# A nanobody against a DUF1801 domain-containing protein

The target is a DUF1801 domain-containing protein from uncultured Litoreibacter sp.

Target sequence: MLDMTLTTLPAVFDDMPEAEAATLLEARDLIYAEAARLGVGPLEETLKWGQPSVVPPKKSGTTIRLGLLGGKAALFVHCQTTIIDQARELFGGVAEFSGNRALVLGGDPRATTHVICAALTYYQKR

Starting nanobody, numbered sequentially along the chain: QVQLQESGGGLVQAGGSLRLSCTTSGLTLSKYYLSWFRQAPGEEREFVGAIVVLVDKTDYADSVKGRFTISRDNAKNTFYLQMNSLKTEDTAVYYCAARLIYILSDSEDDYYWGQGTQVTVSS

Predicted starting complex, target first:
Amino acid sequence: MLDMTLTTLPAVFDDMPEAEAATLLEARDLIYAEAARLGVGPLEETLKWGQPSVVPPKKSGTTIRLGLLGGKAALFVHCQTTIIDQARELFGGVAEFSGNRALVLGGDPRATTHVICAALTYYQKR
Amino acid sequence: QVQLQESGGGLVQAGGSLRLSCTTSGLTLSKYYLSWFRQAPGEEREFVGAIVVLVDKTDYADSVKGRFTISRDNAKNTFYLQMNSLKTEDTAVYYCAARLIYILSDSEDDYYWGQGTQVTVSS
């Protein structure tokens, strides 16, 4: 179990609706689990433009932001990546995406894992 | 209902100082990304600086670093922009703004905005 009082993100999520906070904390746990599986680290938790963010090493991946979009727990990725466009092609019928940056959480968990893994390894060549 | 109101604008000589206040209602400062923007005539609105009270972290545009400081008074639901060493290029309408720190946003639509206060720096 991660100690939520030692990082920035748990404090930020204490003020949002409880169900959405729980969803975002589960996504945060999945980010760490997938980073460990992929050998990506260390991860940094911070605020990017005042938005909760998990930042992988610059040689490995790109920032994942976590928060609410239209009242629902969501992940944001960098606007210059192709992550969301590719995930929409694979999961658009079973998960909700918005623009080229957002995955709305709560749909098919395979979409969530795909987006997280793609972000964590975005700068690693195949 | 969230409302923000700037005050403290005015005319000041270059090299001088001015303190702007943003009085808020309908919000708890610690839940918000509290920011200052400015807009000079004929220009787009530009970021000046911000504070996240929850984690006591500030950020500033390069053009104002070292001269401007953001602070707050939680009891008064007010945050401030202290402007020192003012230059004529700091002349603009200054806006305070607030956005919930957990809202994912690329746009001004997710901010609450004040009405603006004029700051004029004369040489």
């Amino acid at each position: 179990m991660l100690d939520m009082t030692l990082t920035t993100l748990p404090a930020v999520f204490d003020d949002m609706p409880e169900a959405e906070a729980a969803t975002l904390l589960e996504a945060r746990d999945l980010i760490y689990a997938e980073a460990a599986r992929l050998g990506v680290g260390p991860l940094e938790e911070t605020l990017k433009w005042g938005q909760p963010s998990v930042v992988p090493p610059k040689k490995s991946g790109t920032t994942i932001r976590l928060g609410l979009l239209g009242g629902k727990a969501a992940l944001f990725v960098h606007c210059q990546t192709t992550i969301i466009d590719q995930a929409r092609e694979l999961f658009g019928g079973v998960a909700e995406f918005s623009g080229n940056r957002a995955l709305v959480l709560g749909g098919d968990p395979r979409a969530t894992t795909h987006v997280i893994c793609a972000a964590l390894t975005y700068y690693q060549k195949r | 209902q969230v409302q923000l109101q700037e005050s403290g604008g005015g005319l000041v000589q270059a090299g001088g100082s001015l303190r702007l206040s943003c009085t808020t209602s309908g919000l708890t400062l610690s839940k918000y990304y509290l920011s200052w923007f400015r807009q000079a005539p004929g220009e787009e609105r530009e970021f000046v600086g911000a504070i996240v009270v929850l984690v006591d972290k500030t950020d500033y545009a390069d053009s104002v670093k070292g001269r401007f400081t953001i602070s707050r008074d939680n009891a008064k639901n007010t945050f401030y922009l202290q402007m020192n060493s003012l230059k004529t290029e700091d002349t603009a309408v200054y806006y305070c703004a607030a956005r919930l720190i957990y809202i994912l946003s690329d746009s001004e639509d997710d901010y609450y905005w004040g009405q603006g206060t004029q700051v004029t720096v004369s040489s």

All structures and effects described here are computed from models of the interface, not measured.

## The surface around target Val12

The first mutant has leucine in place of binder Ile101; relative to the parent sequence, predicted binding is essentially unchanged. Both isomers rest against target Val12, and leucine also reaches Gly50. The substitution is not kept.

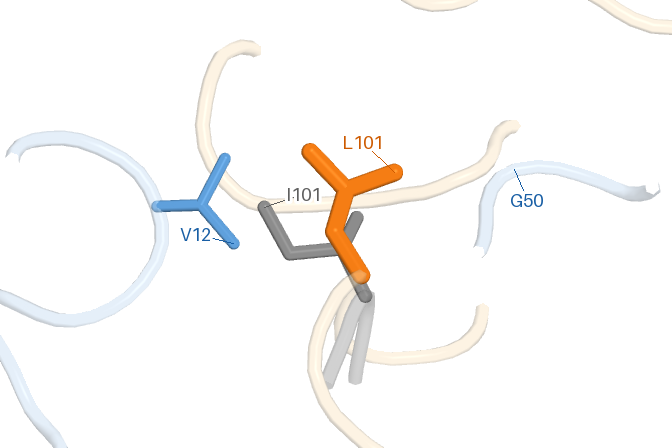
Leucine (orange) in place of Ile101 (gray), with target Val12 and Gly50 (blue). The close-ups each come from a single predicted structure, whose polar contacts are dashed; the text follows the consensus of the predictions, so the two can differ.

With phenylalanine in place of Leu54, the binder is predicted to hold the target about as firmly. The ring keeps target Val12 but loses Ala11, while binder Val55 gains target Met4, possibly an even trade. Leucine stays.

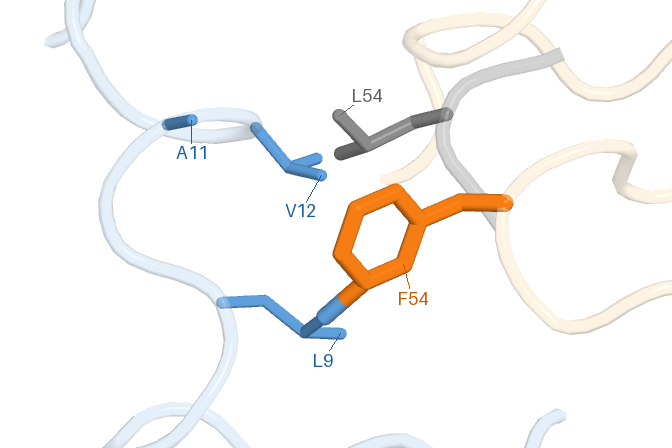
Phenylalanine in place of Leu54, with target Leu9, Ala11 and Val12.

A mutant with phenylalanine in place of Lys57, asparagine in place of Tyr102 and glutamate in place of Asp106 is expected to fall behind the parent sequence. Phe57 gains target Leu47, and Glu106 adds a salt bridge to target Arg65. Asn102 keeps the backbone hydrogen bond to target Leu68 but loses the ring's packing against Leu68 and Asp15, which may outweigh those gains.

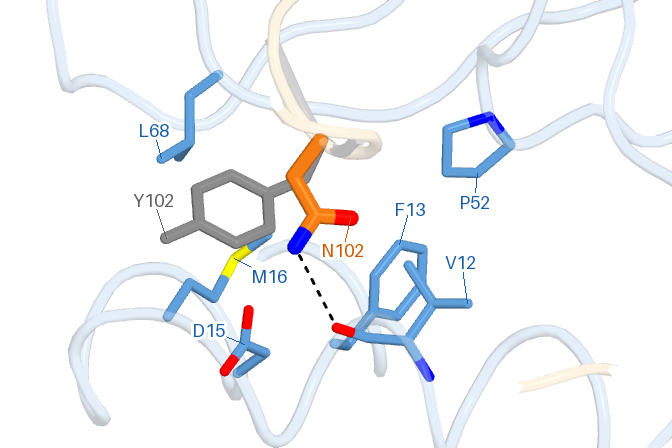
Asparagine in place of Tyr102, with target Val12, Asp15, Met16 and Leu68.

## The target's Trp49 loop and Leu68 strand

The next mutant has asparagine in place of Tyr33, arginine in place of Tyr102 and alanine in place of Leu104; predicted binding deteriorates sharply. The original side chains cover target Trp49, Met16 and the strand around Leu68, respectively. The mutant cannot be placed reliably on the target, so lost nonpolar packing is only a plausible cause.

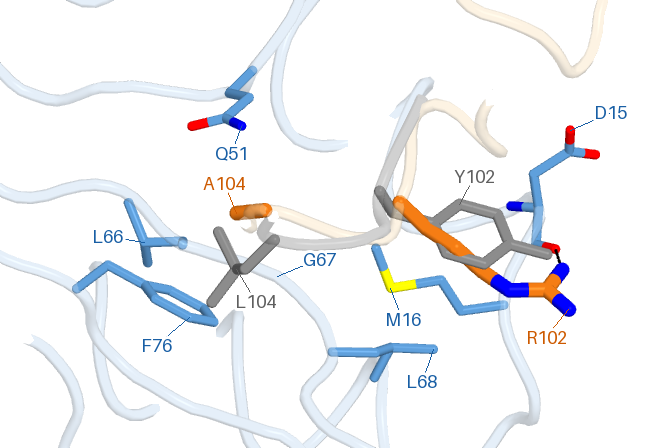
Alanine in place of Leu104 and arginine in place of Tyr102, with target Met16, Leu68 and Phe76.

With phenylalanine in place of both Tyr33 and Leu54, and lysine in place of Leu100, the modelled binder holds the target more firmly. The binder shifts, and Phe54 meets target Leu2, Pro10, Val12, Leu47 and Gly50, while Phe33 only grazes target Trp49. Lys100 forms a salt bridge with target Asp15, where leucine had no steady partner. No one substitution can take the credit, and all three enter the parent sequence.

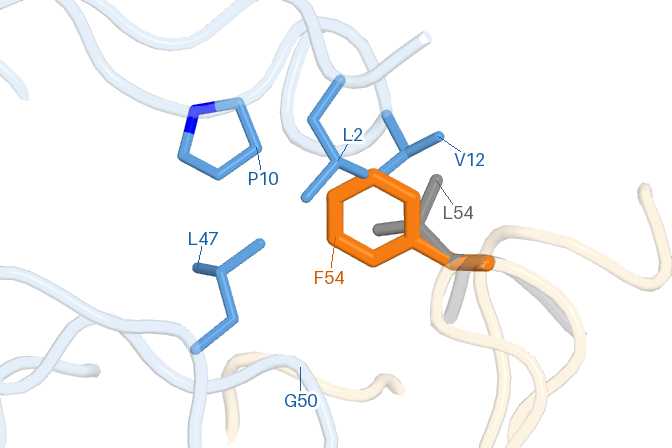
Phenylalanine in place of Leu54, the old binder overlaid on the new pose, with target Leu2, Pro10, Val12 and Leu47.

Phenylalanine in place of Leu104 is expected to leave the binder behind its new parent sequence. Leucine lies along target Arg65, Leu66 and Gly67 and against Ala74 and Phe76. The ring retains only Phe76 of these and meets target Arg101 instead, suggesting that it is too bulky for the leucine's seat.

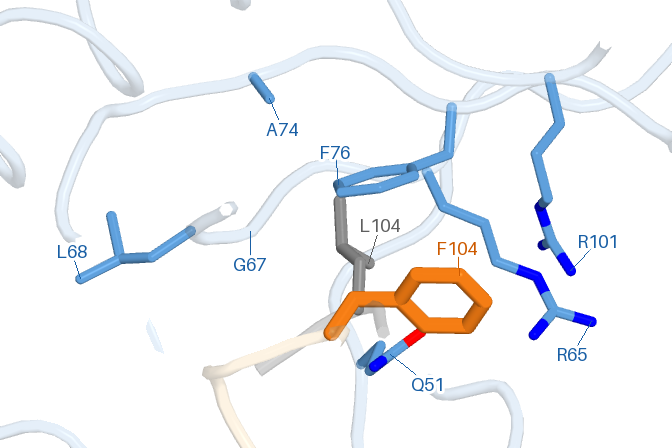
Phenylalanine in place of Leu104, with target Gly67, Ala74, Phe76 and Arg101.

For isoleucine in place of Thr58, computed binding persists much as before. Either side chain merely brushes target Trp49, so the extra hydrocarbon appears to find little to cover. Threonine stays.

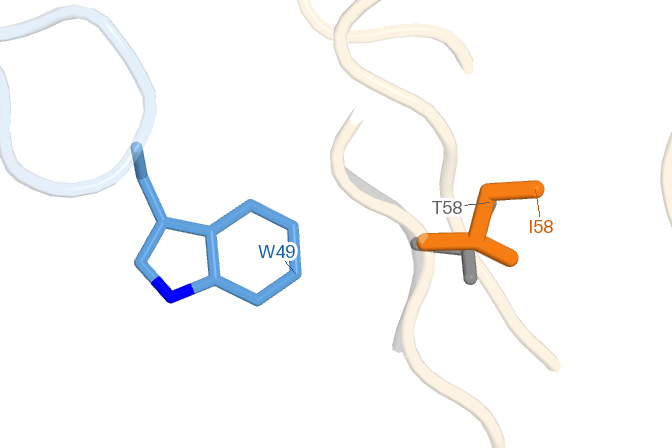
Isoleucine in place of Thr58, with target Trp49.

With serine in place of both Lys31 and Thr58, and tyrosine in place of Phe33, the predicted hold is about as firm. Ser31 gives up a salt bridge to target Asp14 but hydrogen-bonds to the backbone of target Val12. Tyr33 sits more fully against target Trp49, which Ser58 still only skims. The changes may cancel, and none is kept.

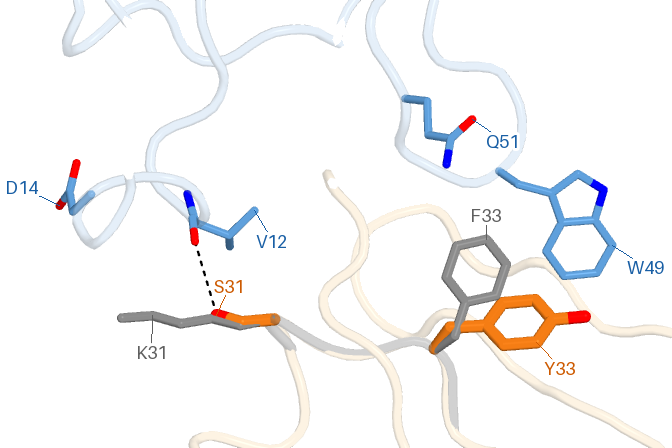
Serine in place of Lys31 and tyrosine in place of Phe33, with target Val12, Asp14 and Trp49.

## Target Asp15 and its neighbours

A mutant with asparagine in place of Val55 and phenylalanine in place of both Lys57 and Tyr102 is predicted to come out far behind the parent sequence. Val55 covered target Leu47, Trp49 and Gly50, whereas polar asparagine scarcely reaches Leu47. Phe57 loses the lysine's contact with target Trp49, and Phe102, lacking a hydroxyl, loses a hydrogen bond to target Asp15. Any of these losses could contribute.

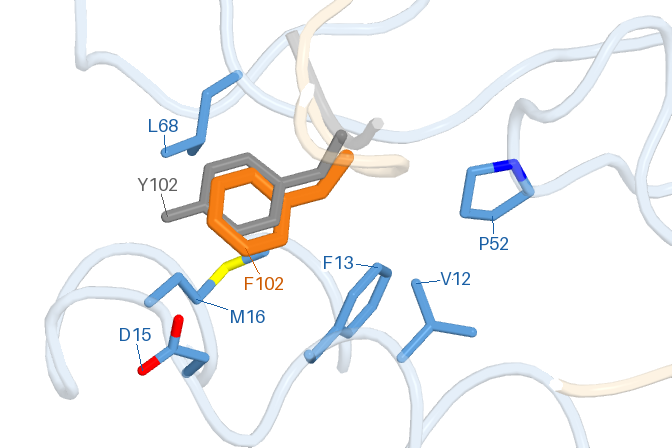
Phenylalanine in place of Tyr102, with target Phe13, Asp15, Met16 and Leu68.

For threonine in place of Lys100, predicted binding deteriorates. The short, neutral side chain loses the salt bridge to target Asp15, and the binder shifts. This single substitution suggests that the charge pair matters, so lysine stays.

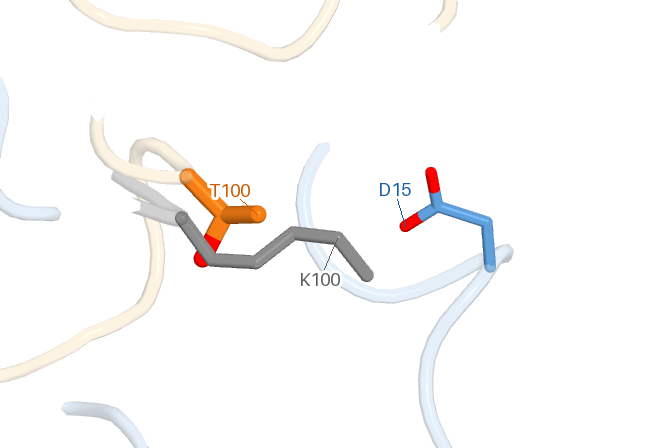
Threonine in place of Lys100, with target Asp15.

## From target Trp49 to Phe76

With tryptophan in place of Phe33, the modelled binder holds on about as firmly. The larger ring turns a glancing contact with target Trp49 into a fuller one, without evident benefit. Phenylalanine stays.

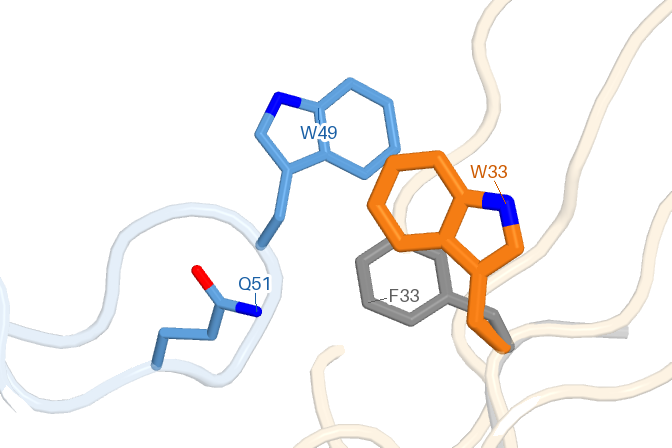
Tryptophan in place of Phe33, with target Trp49 and Gln51.

If arginine in place of Ser30, serine in place of Lys31 and tyrosine in place of Leu104 are tested together, the mutant is expected to fall far behind the parent sequence. The binder shifts, and neither Arg30 nor Ser31 finds a lasting partner, so the salt bridge to target Asp14 is gone. Tyr104 hydrogen-bonds to target Arg101 but, like phenylalanine, gives up the packing along target Arg65 to Gly67.

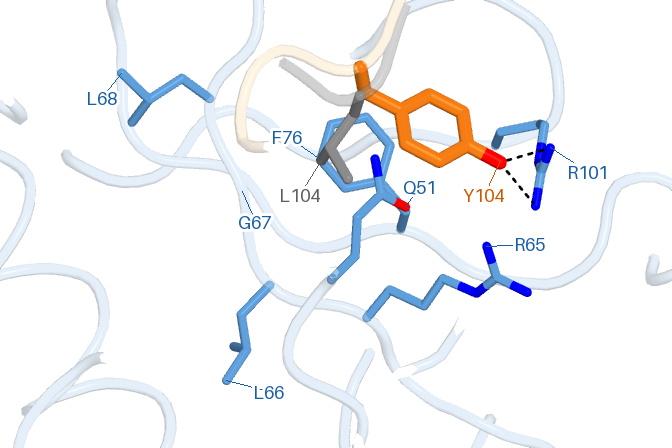
Tyrosine in place of Leu104, with target Gln51, Gly67, Phe76 and Arg101.

Leucine in place of Ile101 now recurs; relative to the present parent sequence, predicted binding improves. Leucine keeps target Gly50, exchanges Phe13 for Val12 and loses a backbone hydrogen bond to Gln51. The binder shifts, bringing its Phe33, Phe47 and Phe54 against target Gly50, Trp49 and Ala11, respectively. Those same gains accompany threonine at position 100, so they cannot alone explain the result. Neutral in the starting nanobody, the substitution appears to depend on its surroundings, and it now joins the parent sequence.

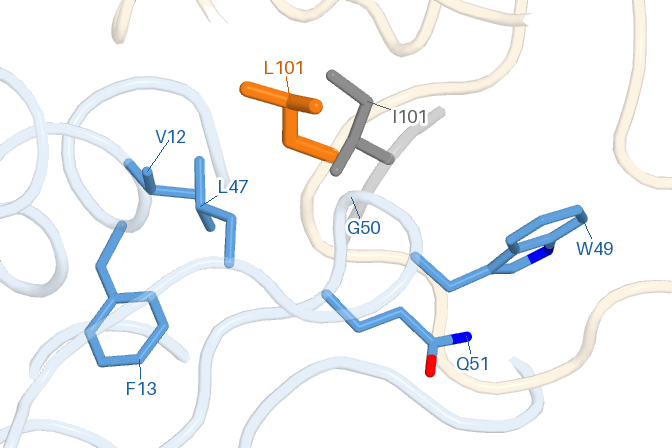
Leucine in place of Ile101, with target Val12, Phe13, Gly50 and Gln51.

With tyrosine in place of Leu104 as the sole substitution, the binder is predicted to hold the target far less firmly. The backbone hydrogen bond to target Leu68 survives, but packing against target Arg65 through Leu68 and Ala74 is lost. A new hydrogen bond to target Arg101 seems a poor return for the leucine's close fit.

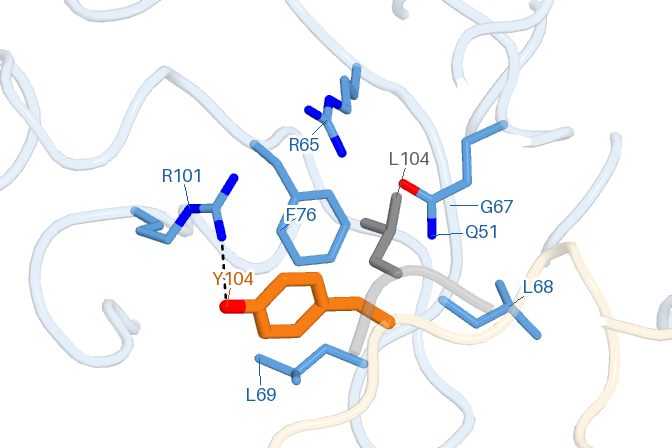
Tyrosine in place of Leu104, with target Arg65, Leu68, Phe76 and Arg101.

## Around target Leu47 and Gln51

A mutant with isoleucine in place of both Phe54 and Ser105, and lysine in place of Arg99, is expected to trail the parent sequence by a wide margin. Ile54 trades target Thr8 and Ala11 for Leu2 and Leu47, and Ile105 settles against target Leu69 and Phe76. Lys99 loses the arginine's hydrogen bond to the backbone of target Trp49, and as the binder shifts, its Phe33 and Phe47 also lose their packing there. A looser grip on that loop may be the cause.

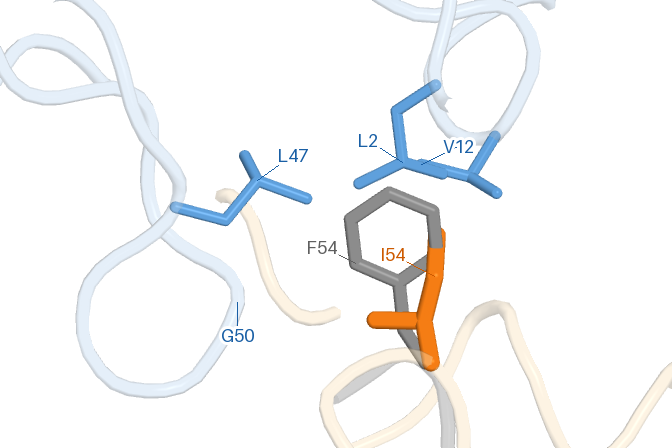
Isoleucine in place of Phe54, the old binder overlaid on the new pose, with target Leu2, Val12 and Leu47.

For leucine in place of both Phe54 and Tyr102, with arginine in place of Ser105, computed binding deteriorates greatly. The substitutions remove two rings from around target Val12 and put a long, charged side chain where serine lightly touched target Gln51, Leu68 and Leu69. No dependable model of the complex emerges, so the new contacts are unknown.

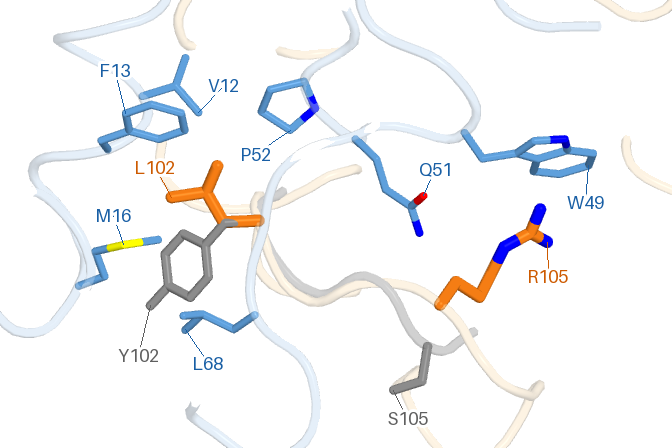
Leucine in place of Tyr102 and arginine in place of Ser105, with target Val12, Met16, Gln51 and Leu68.

With threonine in place of Val52, the binder is predicted to hold the target more firmly. Valine only skims target Leu47 and Gly50, whereas threonine, similar in shape, sits against Leu47, as binder Phe54 now does too. No hydrogen bond from the hydroxyl to the target appears, so closer packing is the likelier reason. Thr52 enters the parent sequence.

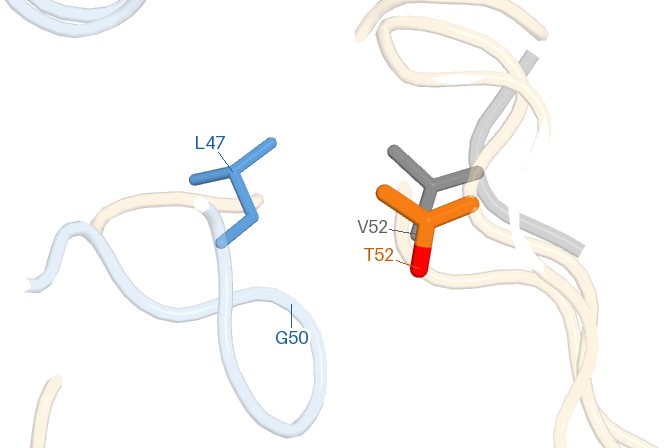
Threonine in place of Val52, with target Leu47 and Gly50.

If arginine in place of Asp106 is tested, it is expected to come out behind the parent sequence. Aspartate hydrogen-bonds to target Trp49. Arginine only leans on that residue and brings its positive charge near target Arg65, where repulsion is plausible. Aspartate stays.

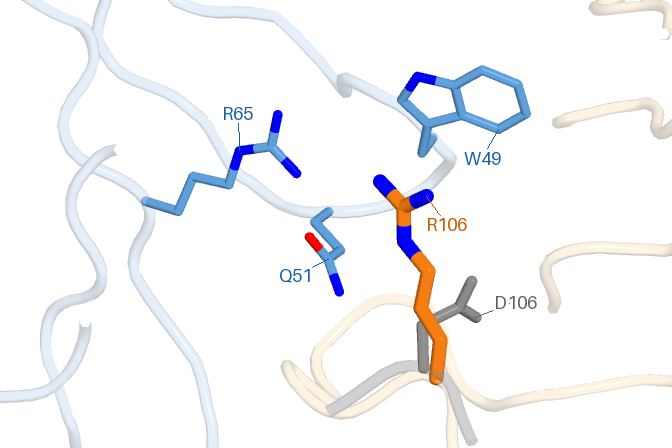
Arginine in place of Asp106, with target Trp49, Gln51 and Arg65.

## The whole interface

The best design carries the substituted residues Phe33, Thr52, Phe54, Lys100 and Leu101. Its interface is modelled with confidence, and its predicted binding is far better than that of the starting nanobody.

Final sequence: QVQLQESGGGLVQAGGSLRLSCTTSGLTLSKYFLSWFRQAPGEEREFVGAITVFVDKTDYADSVKGRFTISRDNAKNTFYLQMNSLKTEDTAVYYCAARKLYILSDSEDDYYWGQGTQVTVSS

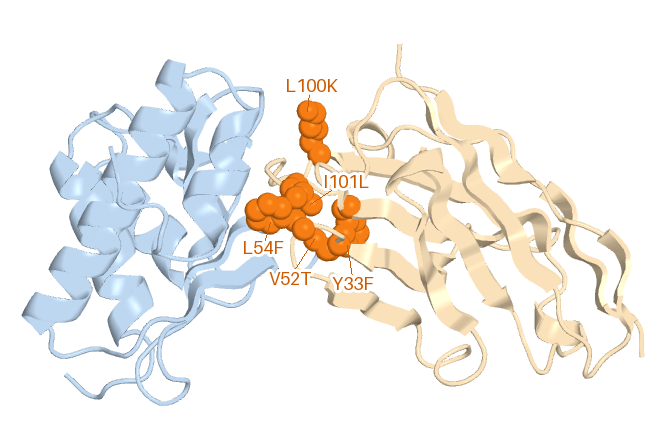
The final complex, with the target pale blue, the binder pale orange and side chains that differ from the start as orange spheres.

The predictions favor a binder whose CDR3 loop pairs with the backbone of target Leu68 through positions 102 and 104. Leucine fits best of the residues tried at 104. Tyrosine seems to suit 102, against target Asp15 and Met16, although its replacements all come with other substitutions. The favored polar contacts run from binder Lys100 to target Asp15, from binder Asp106 to target Trp49 and, less certainly, from binder Arg99 to the backbone of the Trp49 loop.

Around this core, the models favor threonine at binder position 52 against target Leu47 and, in this setting, leucine at 101 against target Gly50. Binder Phe54 covers target Ala11, Val12 and Leu47 but brings no gain alone, and position 33 tolerates different aromatic rings. The predictions disfavor an aromatic ring at 104, arginine at 106, loss of the charge at 100, and combinations that strip packing from the target's Trp49 loop.